Interviewer: The target is a putative bacterial pre-16S rRNA nuclease: MRTLGVDLGRVRIGLAVADEILRTARAVTTVVRRGEAEDLAAIAEVARDYEVTRAVVGLPLNMDGTEGPSARLARGFAPRLEAALGVPVELFDERLSSFEAESRLRARGVSARDQRGQVDAEAAAVILQGWLDRRAP

The starting binder is a nanobody: EVQLVESGGGLVQAGGSLRLSCAASGSISNVVSQRWYRQAPGKQRELVASIGVLGRIKYVDSVKGRFTISRDNAENTLYLQMNSLKPEDTAVYYCWDEIFSPPLKKYWGQGTQVTVSS

Predicted complex (target, then binder):
């Protein structure tokens, strides 16, 4: 069973995967946005290639818990992603990601300044790891 | 193509130790995870231990503290150190590799027999 993590950005969508046995998220790729249908098709190809059985989309709430433009876009995207993938999709409050999850992924030595695509995919890995960390083993 | 060959099985008395090896041949880029499974007579194949590309390890409860999974990337070899063996550990042990080539591909070894006598 694998879970796809999704960081929905304006220019790029970051993708990460994790299996539930090891409970470790890792960045896999970034999709350059070209339009919703093309974006969903690209994500679906990745989901098929990794045998994904569920997805988690980051919900970037404001610090006070209110929704800004990015959170509204994520909320609208999730049901469309669910339809395109044919698997359950959850939103995950990005404020629930832990400093420890970010530190564990950063310790793997990936520099944020090396690659813009890696930054987006690493953000997806942080979201996915936060979601895993809040679930019972 | 990847081929996996297990070795190190055999007959051992209860309380003894064995180290299983799983040598991989062929191209083994993009390993995602590696596992040991076992199948006792008349039972379904069950997970024993798993190790991921990032080093996270998982054991089933029945082997925790007794078994240690490890790998040697230079030799493309996966190990299972089995200590304090019990008759209930008697099974055929299989290694399993998961490789992303897109898509994911899974490879099984042919198995090695472990028999623990009382």
């Amino acid at each position: 069973m694998r879970t796809l993590g999704v960081d929905l950005g304006r220019v790029r969508i970051g993708l990460a995967v994790a299996d539930e046995i090891l409970r470790t998220a890792r960045a896999v790729t970034t999709v350059v946005r070209r339009g919703e249908a093309e974006d969903l098709a690209a994500i679906a190809e990745v989901a098929r290639d990794y045998e994904v059985t569920r997805a988690v989309v980051g919900l970037p709430l404001n610090m006070d818990g209110t929704e800004g433009p990015s959170a509204r876009l994520a909320r609208g995207f999730a049901p469309r992603l669910e339809a395109a993938l044919g698997v359950p999709v959850e939103l995950f409050d990005e404020r629930l990601s832990s400093f420890e999850a970010e530190s564990r992924l950063r310790a793997r030595g990936v520099s944020a300044r090396d690659q813009r695509g890696q930054v987006d995919a690493e953000a997806a890995a942080v979201i996915l790891q936060g979601w895993l960390d809040r679930r019972a083993p | 193509e990847v081929q996996l060959v297990e070795s190190g099985g055999g007959l051992v008395q209860a309380g003894g130790s064995l180290r299983l090896s799983c040598a991989a041949s062929g191209s083994i880029s993009n390993v995602v995870s590696q596992r040991w499974y076992r199948q006792a007579p008349g039972k379904q194949r069950e997970l024993v231990a798993s190790i991921g590309v990032l080093g996270r390890i998982k054991y089933v409860d029945s082997v925790k503290g007794r078994f240690t999974i490890s790998r040697d990337n230079a030799e493309n070899t996966l190990y299972l150190q089995m200590n304090s063996l019990k008759p209930e550990d008697t099974a055929v042990y299989y290694c399993w590799d998961e490789i992303f080539s897109p898509p994911l591909k899974k490879y099984w070894g042919q198995g090695t027999q472990v028999t623990v006598s009382s």

Numbering each chain sequentially, how does the nanobody sit?

Designer: Every structure and binding outcome here is computed, not measured. The binder's CDR3 loop lies along the target's helical Asp49 and Tyr50, with salt bridges to target Arg2 and Glu51. Its CDR2 loop and framework Leu47 cover a target loop bearing Ile21, Leu22 and Thr24.

Interviewer: The opening round mutates proline 103 to threonine, in CDR3. What happens?

Designer: The proline rests against target Asp49. The mutation brings a large predicted loss, with no reliable docking. Proline restricts the backbone, so it may hold this loop in shape.

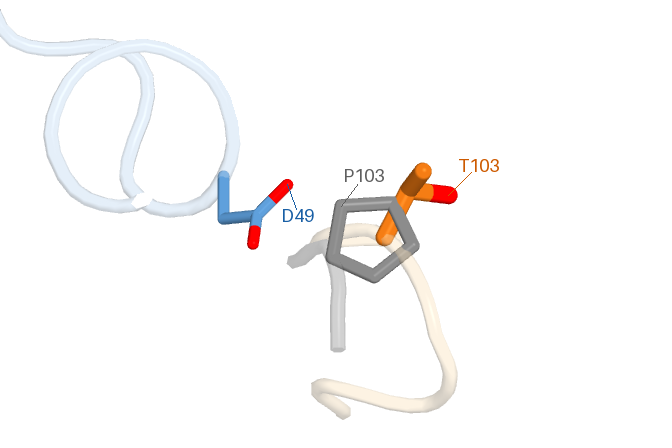
Proline 103 to threonine beside target Asp49, with the old side chain gray, the new one orange and target residues blue. Each close-up shows one of several predicted models, with close polar atoms joined by dashes; only those that persist from model to model count as bonds in the text.

Interviewer: What about valine 32 to alanine, in CDR1?

Designer: The valine only grazes target Arg2 and Arg26. Predicted binding is sharply reduced, and the binder's placement becomes uncertain. Such faint contacts don't explain that, though valine may support the loop itself.

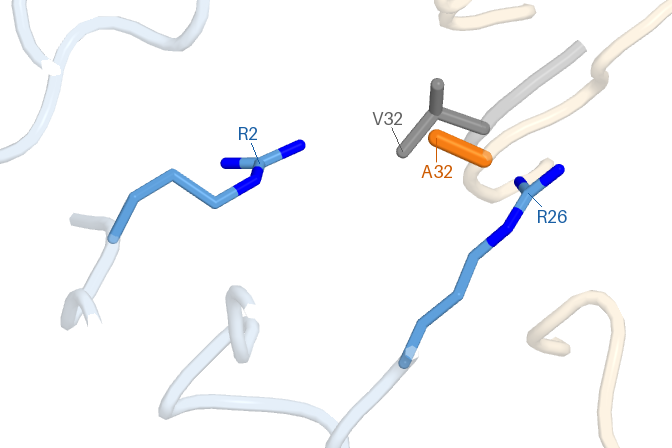
Valine 32 to alanine, with target Arg2 and Arg26.

Interviewer: And phenylalanine 100 to tyrosine?

Designer: This CDR3 ring lies against target Asp49 and Tyr50. The variant comes out far behind in the prediction, without a dependable pose. The added hydroxyl may be hard to accommodate where a plain ring fits.

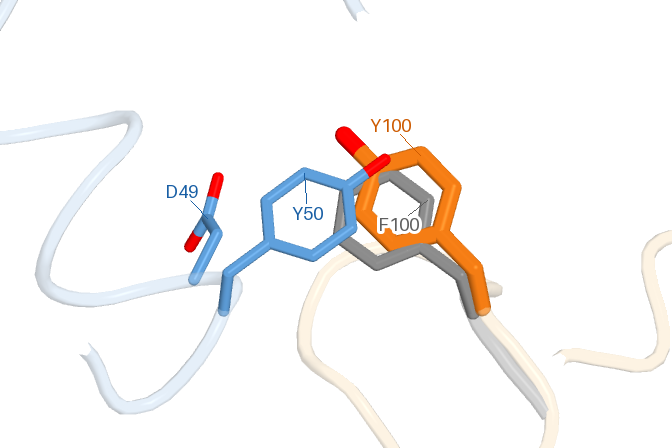
Phenylalanine 100 to tyrosine, laid onto the earlier pose, with target Asp49 and Tyr50.

Interviewer: How does serine 50 to alanine fare?

Designer: The serine, in CDR2, brushes target Ile21 and Leu22. The mutation is predicted to improve binding, and this design becomes the incumbent, the best so far, on which later rounds build. Alanine makes the same light contacts, but shedding a hydroxyl probably suits those greasy neighbors.

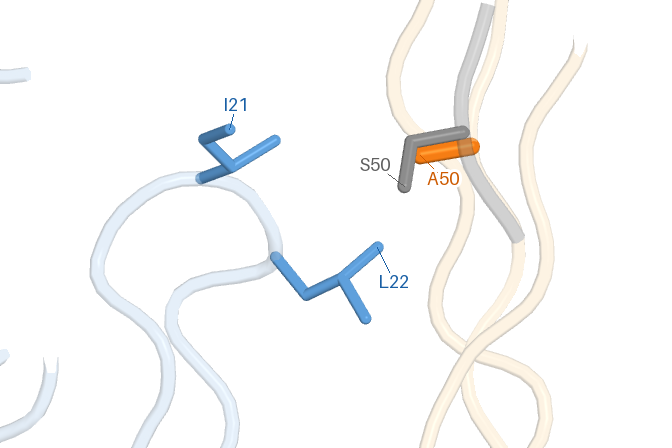
Serine 50 to alanine, with target Ile21 and Leu22.

Interviewer: Next come serine 33 to valine and glycine 52 to leucine, together.

Designer: Ser33 in CDR1 skims target Arg2 and Leu22, and Gly52 in CDR2 skims that same leucine. The pair is expected to reduce affinity greatly, and no convincing complex emerges. Added bulk may crowd the site, but neither mutation can be singled out.

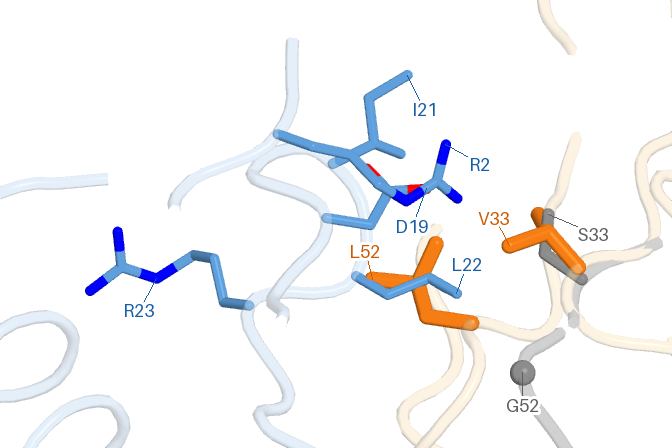
Glycine 52 to leucine and serine 33 to valine, laid onto the earlier pose, near target Arg2, Ile21 and Leu22.

Interviewer: What does leucine 104 to aspartate do?

Designer: This CDR3 leucine leans on target Tyr50 and Glu51, while its backbone hydrogen-bonds to that of target Asp49. The result is a large predicted loss, with no settled pose. Aspartate likely fails to replace the nonpolar packing, and it brings negative charge to an acidic patch.

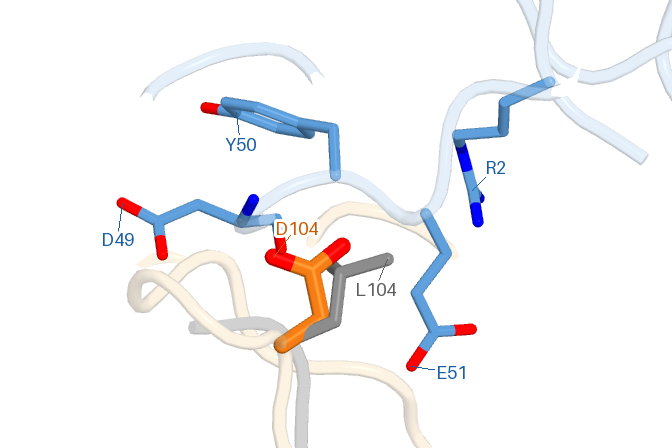
Leucine 104 to aspartate, laid onto the earlier pose, with target Arg2, Asp49, Tyr50 and Glu51.

Interviewer: And arginine 35 to lysine, in CDR1?

Designer: The arginine lightly touches target Asp19 and Ile21. Lysine is predicted to impair binding severely, and the docking is unreliable. The charge is retained, so arginine's reach or its flat, hydrogen-bonding tip may be what matters.

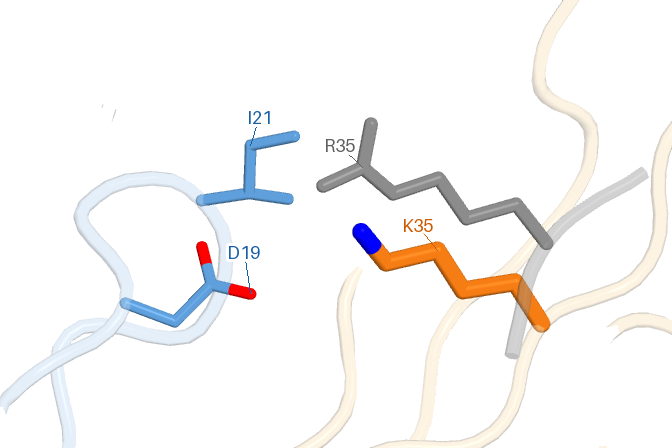
Arginine 35 to lysine, with target Asp19 and Ile21.

Interviewer: What about serine 33 to proline?

Designer: Starting from the serine's faint contact with target Arg2 and Leu22, predicted binding is greatly reduced. No trustworthy pose remains. Proline removes both the hydroxyl and a backbone hydrogen-bond donor, which could disturb the local structure.

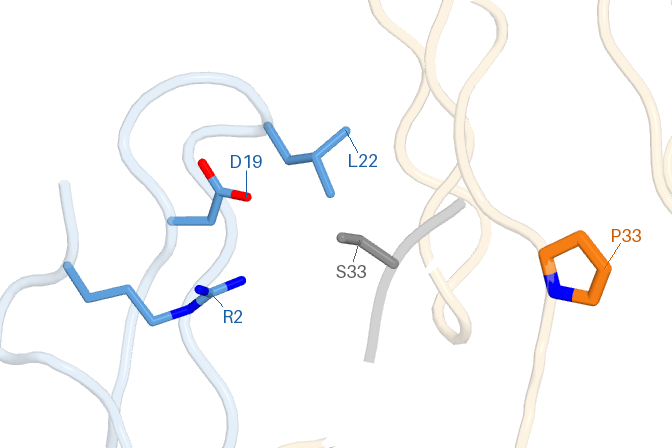
Serine 33 to proline, laid onto the earlier pose, with target Arg2, Asp19 and Leu22.

Interviewer: This round combines arginine 56 to tryptophan with glutamate 98 to tryptophan.

Designer: Arg56 in CDR2 rests on target Leu22, and Glu98 in CDR3 forms the salt bridge to target Arg2. The variant falls far behind the incumbent in the prediction and has no clear placement. Tryptophan cannot make that bridge, but either bulky ring could also be responsible.

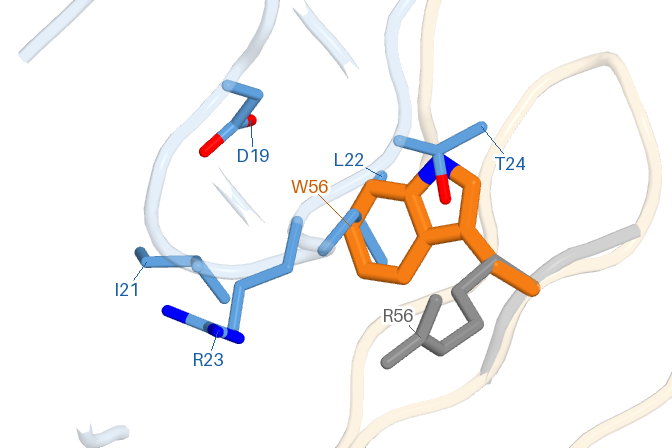
Arginine 56 to tryptophan, from the double mutant laid onto the earlier pose, near target Leu22, Arg23 and Thr24.

Interviewer: And serine 33 to glycine?

Designer: This removes the side chain that skims target Arg2 and Leu22. It gives a large predicted loss and an uncertain pose. Bulk can't be the whole story at this position, so I suspect serine helps organize the binder's own structure.

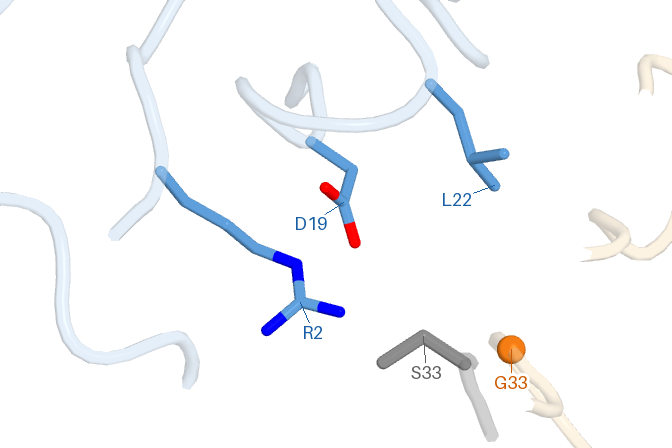
Serine 33 to glycine, with target Arg2, Asp19 and Leu22.

Interviewer: How does phenylalanine 100 to tyrosine fare with Ala50 in the binder?

Designer: The phenylalanine still lies on target Asp49 and Tyr50, and tyrosine is again predicted to impair binding heavily. This time there is a pose, in which the ring keeps target Tyr50 but loses Asp49. The hydroxyl may shift it out of place.

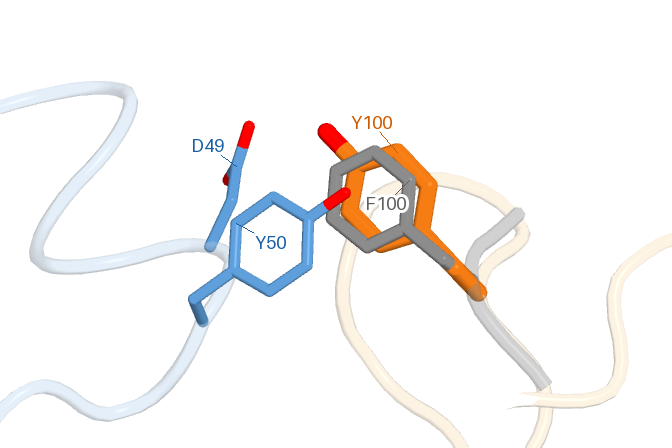
Phenylalanine 100 to tyrosine, with target Asp49 and Tyr50.

Interviewer: What about arginine 35 to tyrosine with lysine 58 to histidine?

Designer: Arg35 grazes target Asp19 and Ile21, and Lys58 in CDR2 lies against that isoleucine. Predicted binding is much reduced. Tyr35 hydrogen-bonds to target Asp19, and His58 keeps the isoleucine contact. Binder Ala50 and Arg56 gain packing on target Leu22 and Arg23 respectively, while binder Leu104 loses target Glu51. New contacts evidently needn't add up to a gain, though the cause isn't isolated.

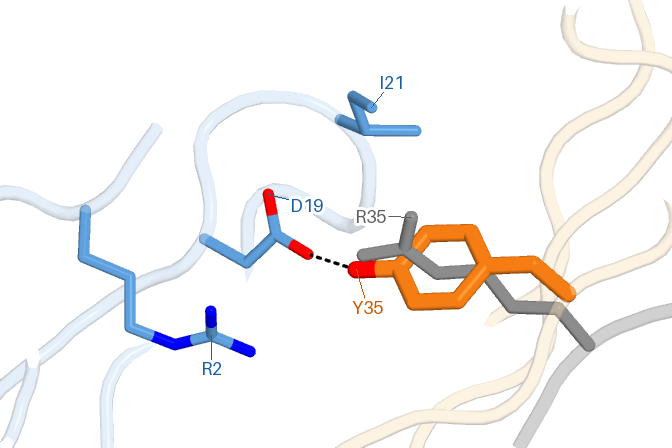
Arginine 35 to tyrosine, from the double mutant, with target Arg2, Asp19 and Ile21.

Interviewer: Next are leucine 54 to glutamate and lysine 106 to histidine.

Designer: Leu54 in CDR2 sits against target Thr24 and Arg26, and Lys106 in CDR3 makes a salt bridge with target Glu51. The pair comes out ahead in the prediction and becomes the incumbent. Glu54 only brushes target Thr24, Arg26 and Arg108, and His106 merely grazes target Glu51, so direct contacts don't explain the gain. An acid near those arginines may help, but the credit can't be divided.

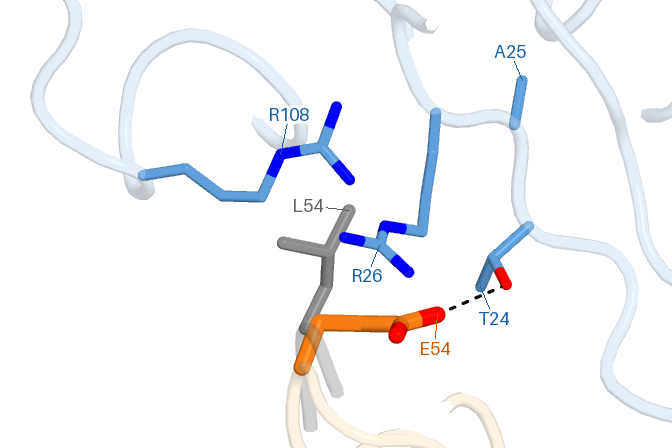
Leucine 54 to glutamate, from the double mutant, with target Thr24, Ala25, Arg26 and Arg108.

Interviewer: And arginine 35 to serine with leucine 104 to lysine?

Designer: Arg35 now has a salt bridge to target Asp19. Leu104 nestles against target Arg2, Tyr50 and Glu51 and keeps its backbone bond to target Asp49. The combination is expected to reduce affinity sharply. Ser35 makes no lasting contact, and Lys104 puts positive charge against target Arg2. Binder Phe100 and Pro103 both lose target Asp49, while binder Val32 gains target Arg26 and binder Arg56 trades target Thr24 for Asp133. The lost bridge and the repulsion could each contribute.

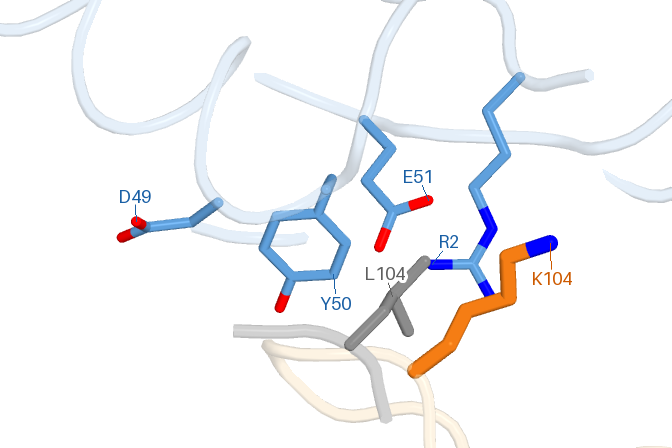
Leucine 104 to lysine, from the double mutant, with target Arg2, Asp49, Tyr50 and Glu51.

Interviewer: What comes of proline 103 to valine with histidine 106 to glutamine?

Designer: The proline rests on target Asp49, and the histidine hardly reaches target Glu51. There is a large predicted loss, with no credible docking. The earlier threonine result makes losing proline the likelier cause, though glutamine isn't cleared.

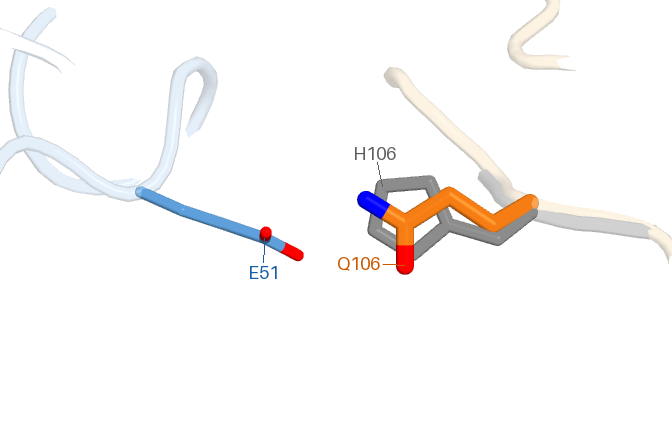
Histidine 106 to glutamine, from the double mutant laid onto the earlier pose, with target Glu51.

Interviewer: And lysine 58 to tyrosine?

Designer: The lysine lies along target Ile21. Predicted binding is essentially unchanged, so the incumbent stays. Tyrosine covers the same residue, and binder Leu47 regains contact with it. This position seems to supply packing surface without needing a charge.

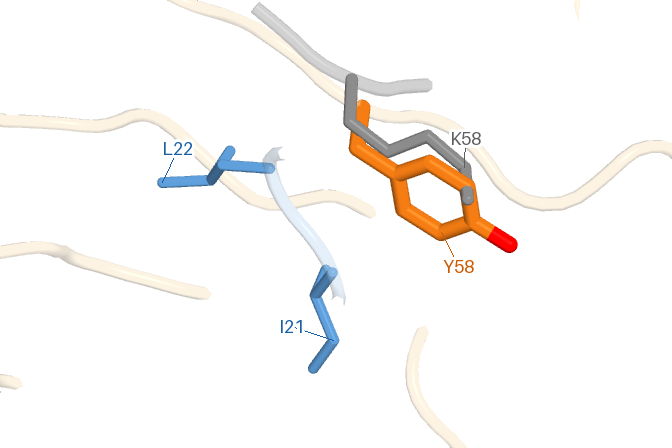
Lysine 58 to tyrosine, with target Ile21 and Leu22.

Interviewer: What about arginine 56 to aspartate?

Designer: The arginine rests on target Leu22 and Thr24 and hydrogen-bonds to the backbone of target Arg23. The mutation is expected to enhance affinity, making this the new incumbent. Aspartate keeps the packing and hydrogen-bonds to target Thr24 instead, while binder Leu47 settles against target Ile21. A short acid probably suits this arginine-rich part of the target better than another positive charge.

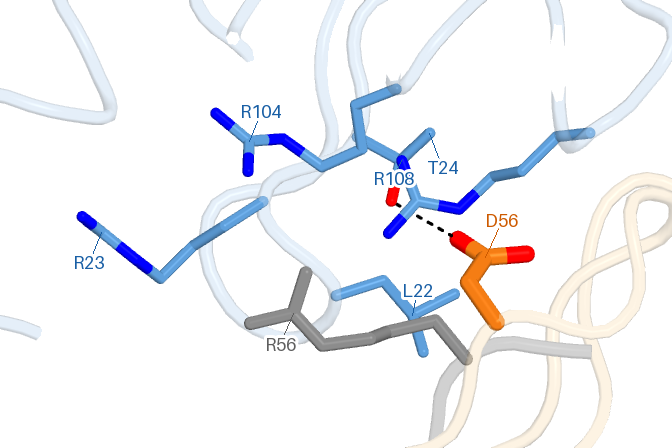
Arginine 56 to aspartate, with target Leu22, Arg23, Thr24, Arg104 and Arg108.

Interviewer: And glycine 52 to glutamate with proline 102 to phenylalanine?

Designer: Gly52 skims target Leu22, and Pro102 in CDR3 sits against target Asp49. The variant comes out far behind in the prediction, and it docks differently. Glu52 forms a salt bridge with target Arg26, while Phe102 meets target Thr29, Gln115, Gly117, Gln118 and Ala121. Either mutation may have disrupted the original fit, and the new contacts apparently don't compensate.

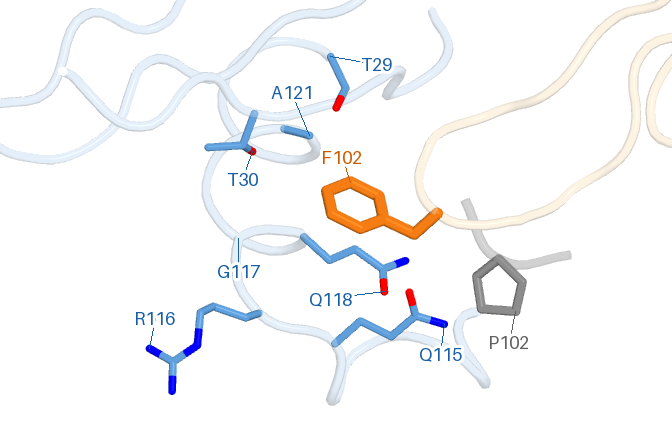
Proline 102 to phenylalanine, with the old binder laid onto the new pose, near target Thr29, Gln115, Gln118 and Ala121.

Interviewer: Which design is best overall?

Designer: The one carrying serine 50 to alanine, leucine 54 to glutamate, lysine 106 to histidine and arginine 56 to aspartate: EVQLVESGGGLVQAGGSLRLSCAASGSISNVVSQRWYRQAPGKQRELVAAIGVEGDIKYVDSVKGRFTISRDNAENTLYLQMNSLKPEDTAVYYCWDEIFSPPLKHYWGQGTQVTVSS

It comes out far ahead of the start in the prediction, with a confidently modelled interface.

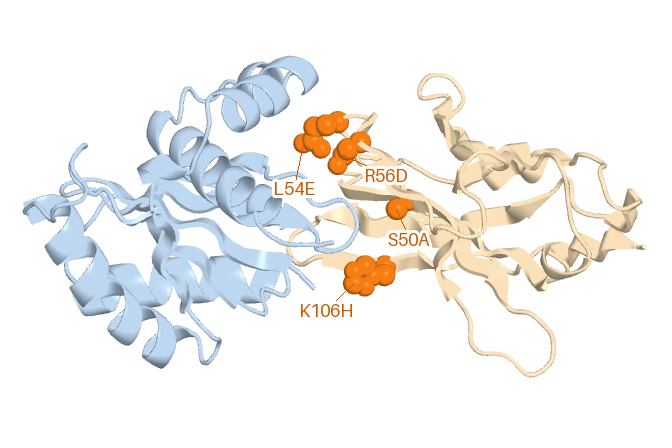
The final complex, with the target pale blue, the binder pale orange and side chains that differ from the start as orange spheres.

Interviewer: So what does this target want from a binder?

Designer: The predictions favor a shaped, largely nonpolar CDR3 against target Asp49, Tyr50 and Glu51. Binder Phe100, Pro102 and Pro103 supply packing, and Leu104 adds both packing and a backbone hydrogen bond. Beside them, binder Glu98 pairs with target Arg2, and binder Arg35 with target Asp19.

Over target Ile21 and Leu22, they favor nonpolar surface from binder Leu47, a small Ala50, and lysine or tyrosine at 58. Nearby, they favor acids: binder Asp56 hydrogen-bonds to target Thr24, and binder Glu54, introduced together with His106, ends up in a salt bridge with target Arg26.

In the binder, they argue against a hydroxyl on the ring at 100, either charge at 104, and replacing Pro103 or Arg35. Bulk at 52 and replacing Glu98 or Pro102 also look risky, though these appear only in paired mutations. Val32 and Ser33 are best kept too, since even these faintly touching residues bring large predicted losses when replaced.